The starting design was an antibody Fv, its heavy chain (HC) and light chain (LC) set against immunity protein 51 of a polymorphic toxin system from Actinomycetes.

Target: MTDPSYKVGGVTDRSTYAPFVFFEYDHRPGTYCLMLSDDCMADTAPVFKECDREGDGGGWNGVARSSLESRSPDLAPLITLESEPNMFVALSEDPFALQTLARYLQEAFQTPPILRALINTASPAWFA

Starting design: VH: QVQLVQSGAEVKKPGASVKVSCKASGYTFTKYYLHWVRQAPGQGLEWMGRIKPSDGLTKYAPRLQDRVTMTRDTSTSTVYMELSSLRSEDTAVYYCARLDSNSKEDYWGQGTTVTVSS VL: DVVMTQSPLSLPVTLGQPASISCKSSTSYGDINLGNFLHWFQQRPGQSPRRLIYKTSKRDSGVPDRFSGSGSGTDFTLKISRVEAEDVGVYYCMQSSPLSSTFGQGTRLEIK

Folding the sequences together gives this model.
Amino acid sequence: MTDPSYKVGGVTDRSTYAPFVFFEYDHRPGTYCLMLSDDCMADTAPVFKECDREGDGGGWNGVARSSLESRSPDLAPLITLESEPNMFVALSEDPFALQTLARYLQEAFQTPPILRALINTASPAWFA
Amino acid sequence: QVQLVQSGAEVKKPGASVKVSCKASGYTFTKYYLHWVRQAPGQGLEWMGRIKPSDGLTKYAPRLQDRVTMTRDTSTSTVYMELSSLRSEDTAVYYCARLDSNSKEDYWGQGTTVTVSS
Amino acid sequence: DVVMTQSPLSLPVTLGQPASISCKSSTSYGDINLGNFLHWFQQRPGQSPRRLIYKTSKRDSGVPDRFSGSGSGTDFTLKISRVEAEDVGVYYCMQSSPLSSTFGQGTRLEIK
């Protein structure tokens, strides 16, 4: 509650990685979340469907794992994926790892050919 | 139709463990988290934790983290909740539940009464 | 940990009259609205709980339209426009954040 040190990076970021939201938990400082809610998943659902996948939280788990394994595999162990069908959730104590993932996922969200490639090269096991 | 059927009532002594089962049917077992919620007599609901059946990933309430273990068996579509080092205050009805927000309906087991008495 | 505080804890209501239950969270997850994580449950005497409202204001299947939810930030409200005899029971709010879930302490609704 009262912390004499400055808390850098404790701000919720709704815009930099839109539609993904990046934030630090107020009640557990040092734990960060990157999330996408199901109201934002409709835009990309057709791309997932073309690849015989659901564009839900499990779908974005697969994309997240695919992007990390191909571009920054050293960051993958720092990130835990705790998605539900209605919500993509990635957690880490390393904000840089999540912000890097956020940039990858935003790029995929905005760019259907990139999203399609990530889905098609992902291990089927990652879509859970 | 979705069903969650739990194991029967248990009577235990302090210091023992209890393992409650919850068998799911009527849906793709591995797609949805299952939660455990308990309710002591005359008290409110307490969330205990959840398990992701596809990979066994768990999240536990901090108050119970050192005593609770949740597991699953995908071949029988069953989740288990084990609570160790039982105390009298663990006397409660224990529920399993599917609480996802992408269905317009939740599903609860019938509840399992666990009584801890000396 | 996130604390969910309900008010009132006991709510005697005359049949046919409106009822309102408040739920407040100890945190808003920074500037994120808890709306995507806030749900309402009903537990009738002797029964398992049942969800009424998910994501602040969305009704589950089969929930009568006399039940409505609203709120933002840390403050949420469940309303029953006209209480019926079958509404007797205990009502709980619940937050379902990715770290953990927490129920409020419950509001007992009774017909006076």

Numbering runs sequentially along each chain and follows no antibody scheme. The HC covered an acidic target loop, with HC Arg50 and Lys59 forming salt bridges to its Glu82, and HC Tyr32 and Tyr33 lying against its Pro85 and Glu84. The LC lay across target strands bearing Val21, Met35, Met87 and Val89, and reached the loop from Tyr25 to Arg28. All structures and binding effects described here, however believable, were computed rather than measured.

## Mutant 1: LC Ile32

With proline in place of LC Ile32, predicted affinity increased. The isoleucine, in CDR-L1, had rested against target Thr12, Arg14 and Val21. Proline kept no lasting contact, but the backbone of nearby LC Gly30 gained a hydrogen bond to target Thr12. Proline restricts the backbone, so it may have favored a better loop shape. This mutant became the reference, the design on which the next was built and judged.

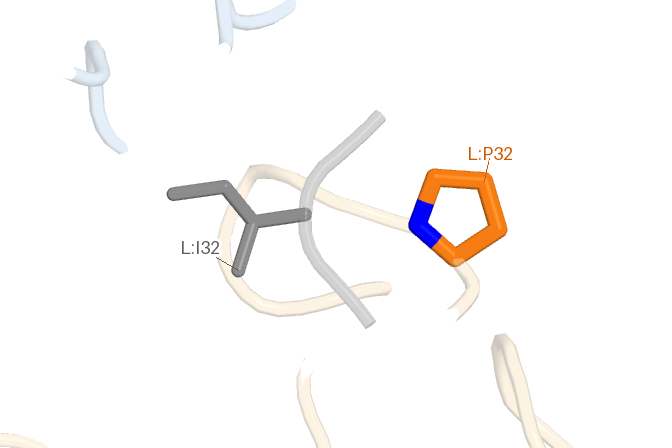
Proline (orange) in place of LC Ile32 (gray), with the old binder overlaid on the new pose and no target residue (blue in other close-ups) near enough to draw. In every panel, a dashed line is a polar contact in that particular model; the discussion ignores those that don't recur across predictions.

## Mutant 2: HC Arg50 and LC Asn36

With tyrosine in place of HC Arg50 and alanine in place of LC Asn36, the Fv was predicted to be a far inferior binder. The CDR-H2 arginine had paired with target Glu82, while the asparagine had only grazed target Ser37 and Met87. The mutant could not be placed reliably, so its contacts were unknown. The missing positive charge was a plausible cause, although neither replacement was tested alone. Both were dropped.

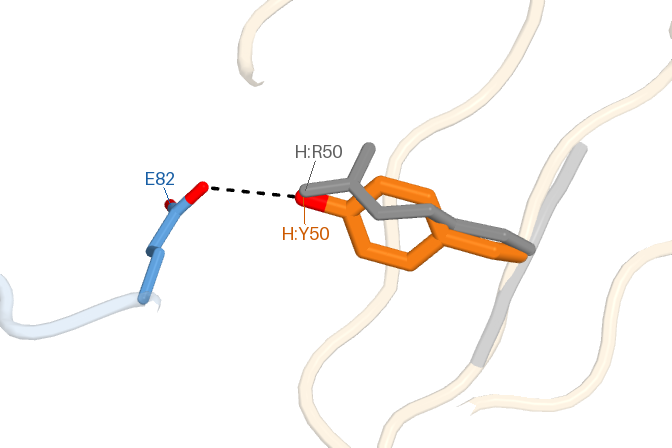
Tyrosine in place of HC Arg50, with target Glu82.

## Mutant 3: HC Asp100 and LC Asp31

When asparagine stood in place of HC Asp100 and glutamine in place of LC Asp31, the modelled hold loosened. In CDR-H3, asparagine turned a marginal contact with target Glu84 into a hydrogen bond, and the HC gained contacts with target Glu82 and Ser83. Glutamine, however, gave up the salt bridge to target Arg14 and found little in exchange. That uncompensated loss may have mattered, but so may the HC replacement. The reference stood.

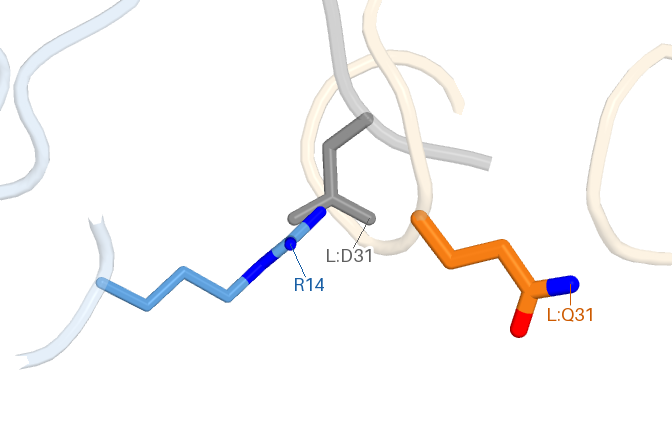
Glutamine in place of LC Asp31, with target Arg14 and the old binder overlaid on the new pose.

## Mutant 4: LC Leu99

With phenylalanine in place of LC Leu99, the predicted grip was about the same. The CDR-L3 leucine had leaned on target Tyr25 and Arg28, and the larger ring also reached His27, Thr31 and Leu91. Meanwhile, HC Tyr33 and Leu57 lost contacts with target Glu82, and LC Phe37 left target Met35, perhaps cancelling the gain. Leucine stayed.

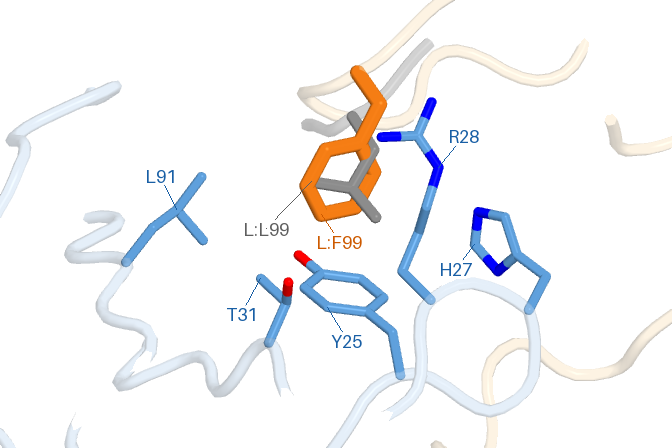
Phenylalanine in place of LC Leu99, with target Tyr25, His27, Arg28, Thr31 and Leu91.

## Mutant 5: LC Asn33

The mutant with glycine in place of LC Asn33 was computed to bind about as well as the reference. Asparagine had only brushed target Arg14, and glycine made no persistent contact, so there was apparently little to lose. The replacement was not kept.

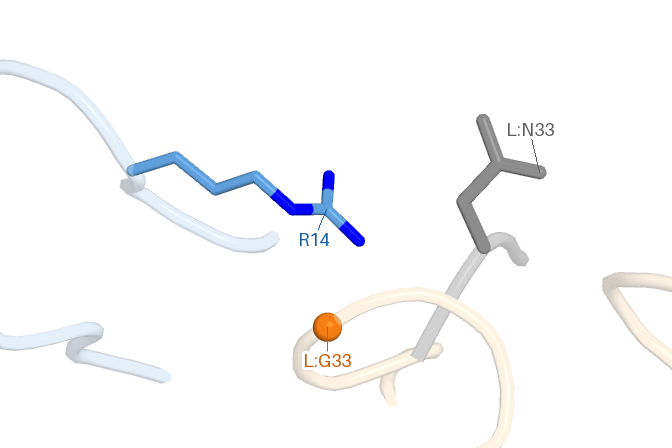
Glycine in place of LC Asn33, with target Arg14 and the old binder overlaid on the new pose.

## Mutant 6: LC Ser28

Tyrosine in place of LC Ser28 was a predicted wash. Serine had hydrogen-bonded to target Asp26, whereas the ring merely skimmed that residue and target Tyr6. The bond seemed dispensable, as can happen where water offers an alternative partner. The reference was unchanged.

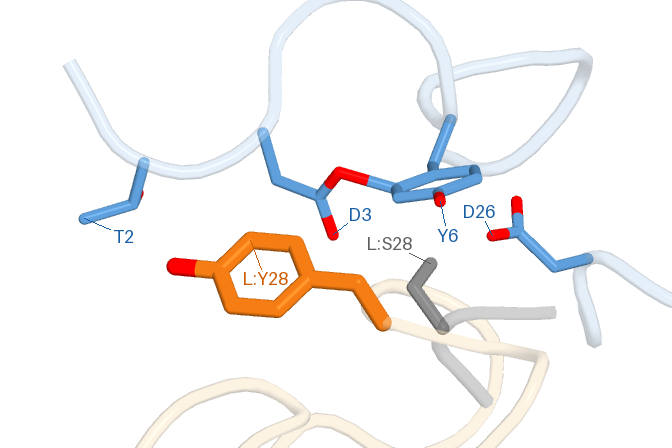
Tyrosine in place of LC Ser28, with target Thr2, Asp3, Tyr6 and Asp26.

## Mutant 7: LC Leu99

With valine in place of LC Leu99, expected affinity decreased. Valine still met target Tyr25 and Arg28, while LC Asp31 traded its salt bridge to target Arg14 for contact with Phe23. The shorter, beta-branched side chain may have filled the site less well, though the contacts did not settle the cause. Leucine was retained.

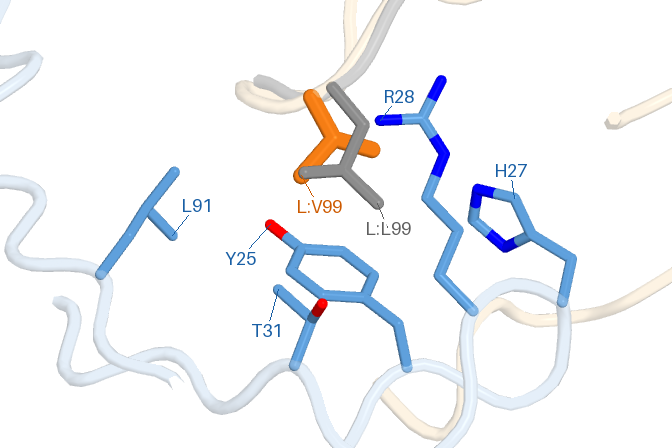
Valine in place of LC Leu99, with target Tyr25, His27, Arg28, Thr31 and Leu91.

## Mutant 8: LC Thr27

With lysine installed in place of LC Thr27, the Fv was modelled as an inferior binder. Both side chains lay against target His27, so the contacts offered no explanation. A long, positively charged side chain may have been less comfortable at this spot in CDR-L1. Threonine stayed.

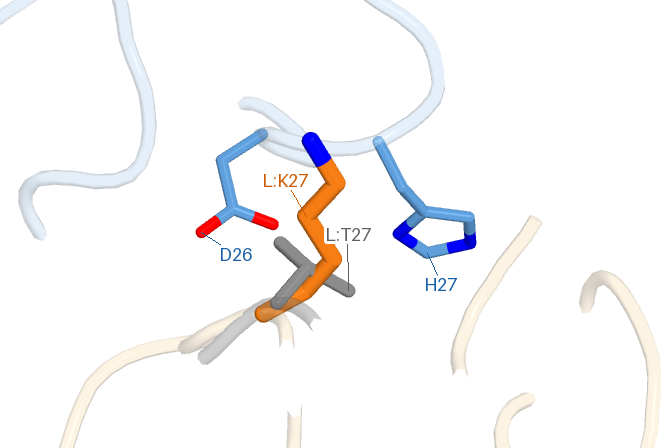
Lysine in place of LC Thr27, with target Asp26 and His27.

## Mutant 9: HC Asn102

Once serine was in place of HC Asn102, the predicted hold tightened. The CDR-H3 asparagine had pressed against target Pro85 and Asn86, and serine touched only Asn86. LC Asp31 again exchanged target Arg14 for Phe23, a shift that had now accompanied opposite outcomes. The smaller residue may have fitted the target loop more easily, although the contacts showed no clear gain. This mutant became the reference, retaining LC Pro32.

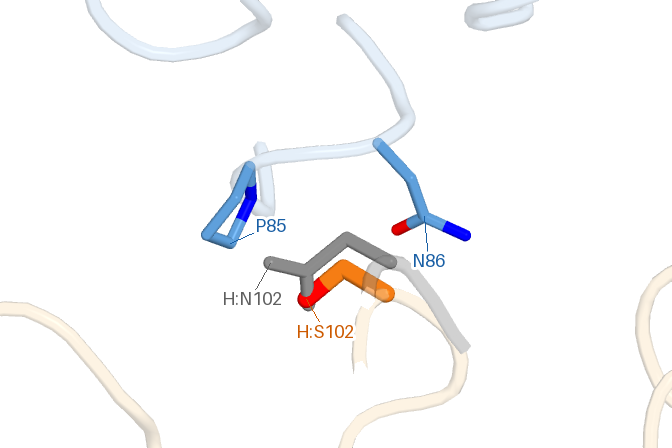
Serine in place of HC Asn102, with target Pro85 and Asn86.

## Mutant 10: HC Tyr33 and LC Tyr29

With phenylalanine in place of HC Tyr33 and leucine in place of LC Tyr29, the Fv was predicted to grip far better. Lacking the hydroxyl, the CDR-H1 ring lost its hydrogen bond to the backbone of target Glu82 but nestled against both Glu82 and Glu84. Leucine gave up the LC tyrosine's packing with target Tyr25 and His27 and its backbone bond to Asp26.

Elsewhere, HC Lys52 and Ser54 gained hydrogen bonds to the target backbone at Leu81 and Ala128, respectively. LC Asp31 returned from target Phe23 to Arg14, and CDR-L1 let go of target Thr12. This suggested that the Fv had resettled, but neither replacement could be credited alone. Both entered the reference.

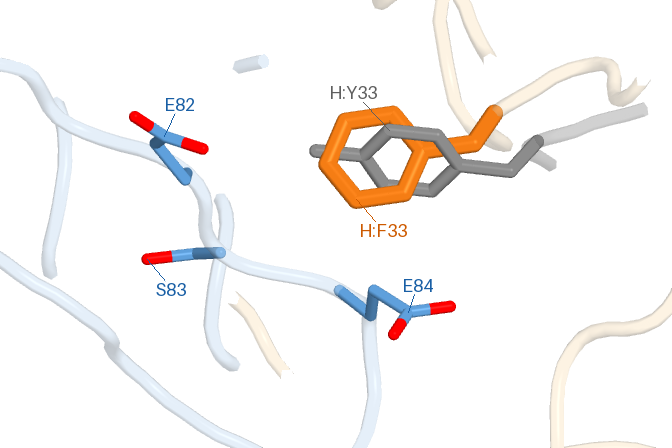
Phenylalanine in place of HC Tyr33, with target Glu82, Ser83 and Glu84.

## Mutant 11: HC Ser101

The mutant with alanine in place of HC Ser101 was expected to bind about equally well. Serine's hydrogen bond to target Asn86 dwindled to a faint contact, while LC Asp31 added packing against target Arg14. The hydroxyl seemed to contribute little overall. The reference kept serine.

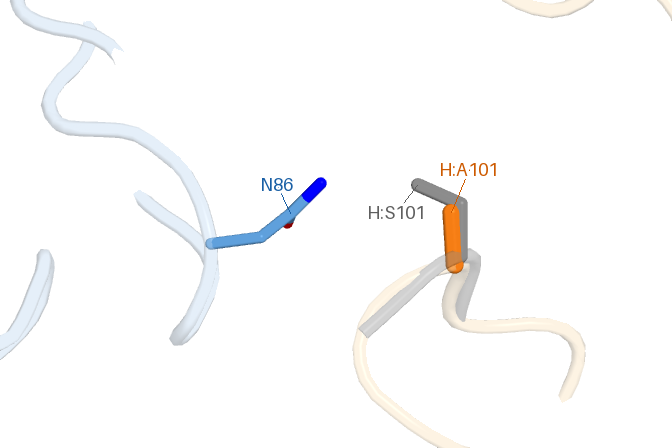
Alanine in place of HC Ser101, with target Asn86.

## Mutant 12: LC Thr27

Glutamine in place of LC Thr27 came out roughly even in predicted binding. Threonine had hydrogen-bonded to target Asp26 and rested on His27, whereas glutamine both touched and bonded to His27. One neutral polar residue apparently stood in for another, which argued against length alone as lysine's problem. Glutamine was not carried forward.

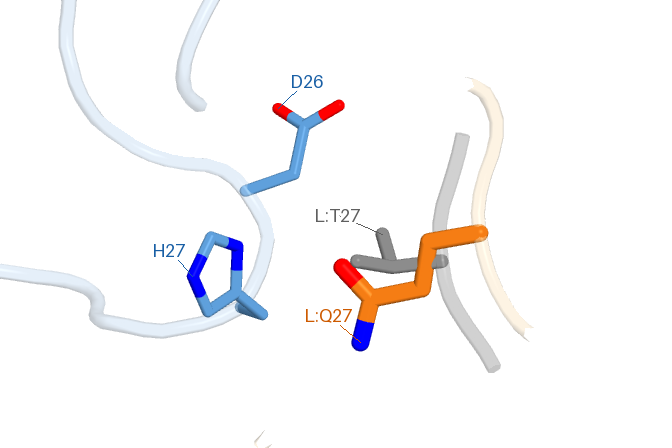
Glutamine in place of LC Thr27, with target Asp26 and His27.

## Mutant 13: LC Gly35 and Leu99

When isoleucine was in place of LC Gly35 and valine in place of LC Leu99, the computed hold loosened. Glycine had lightly touched target Met35 and Met87, yet the bulkier isoleucine found no stable partner. Valine kept leucine's contacts with target Tyr25 and Arg28. LC Phe37 gained target Met35 and LC Lys55 paired with target Asp38, but hydrogen bonds to target Ala128 and Ser37 vanished, as did LC Pro98's contact with target Leu91. Valine had been unfavorable alone and may have been again, leaving isoleucine's share unknown. Neither was kept.

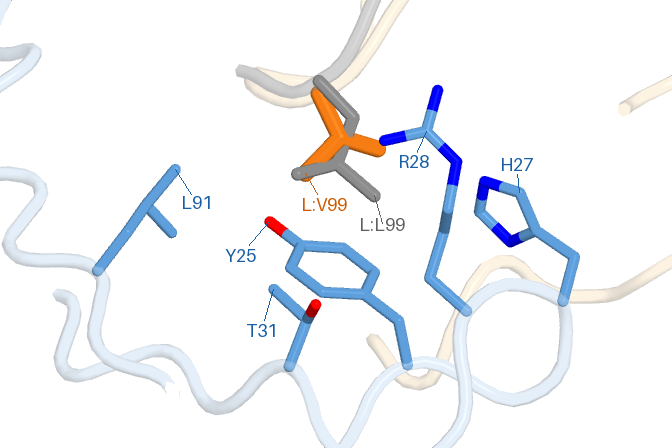
Valine in place of LC Leu99, with target Tyr25, His27, Arg28, Thr31 and Leu91.

## Mutant 14: LC Asp31

With tyrosine in place of LC Asp31, the modelled grip was about the same. The salt bridge to target Arg14 disappeared, as did LC Asn33's bond to target Ser37. However, the ring settled against target Phe23 and Met35, and LC Leu34 also reached that methionine. Hydrophobic packing may have repaid the losses. The reference stood.

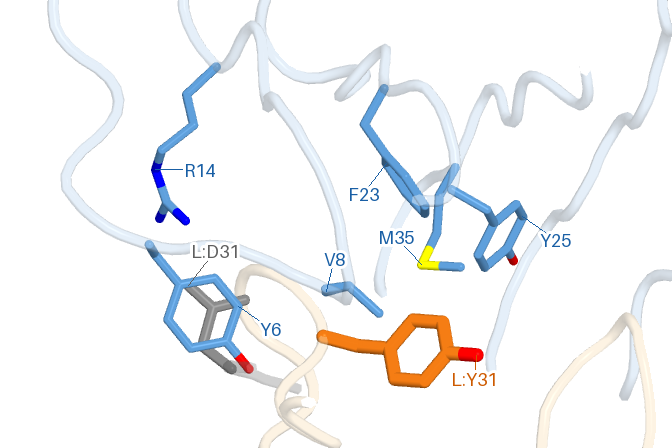
Tyrosine in place of LC Asp31, with target Tyr6, Val8, Arg14, Phe23, Tyr25 and Met35.

## The final design and the target's preferences

Mutant 10 ranked best, with far better predicted binding than the start. It carried HC Phe33 and Ser102 together with LC Leu29 and Pro32.

Final design: VH: QVQLVQSGAEVKKPGASVKVSCKASGYTFTKYFLHWVRQAPGQGLEWMGRIKPSDGLTKYAPRLQDRVTMTRDTSTSTVYMELSSLRSEDTAVYYCARLDSSSKEDYWGQGTTVTVSS VL: DVVMTQSPLSLPVTLGQPASISCKSSTSLGDPNLGNFLHWFQQRPGQSPRRLIYKTSKRDSGVPDRFSGSGSGTDFTLKISRVEAEDVGVYYCMQSSPLSSTFGQGTRLEIK

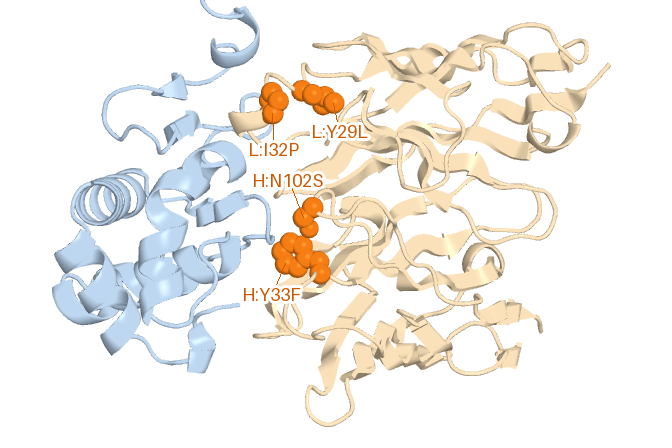
The whole final complex, with the target pale blue, the binder pale orange and side chains that differ from the start as orange spheres.

The predictions favored an HC that met the target's acidic residues with positive charge: HC Arg50 and Lys59 at target Glu82, and HC Lys31 at target Glu54. Of these, only Arg50 was varied, and never alone. Aromatic rings at HC 32 and 33 and a small serine at HC 102 lined the target loop from Glu82 to Asn86, with HC Phe33 favored jointly with LC Leu29.

On the LC, the predictions favored proline at 32, a neutral polar residue at 27, and leucine or phenylalanine at 99 against target Tyr25 and Arg28. LC 31 accepted either aspartate facing target Arg14 or tyrosine covering the nearby hydrophobic surface. Extra contacts did not by themselves raise predicted affinity. The changes to avoid were valine at LC 99, lysine at LC 27, HC Asn100 combined with LC Gln31, and above all HC Tyr50 combined with LC Ala36.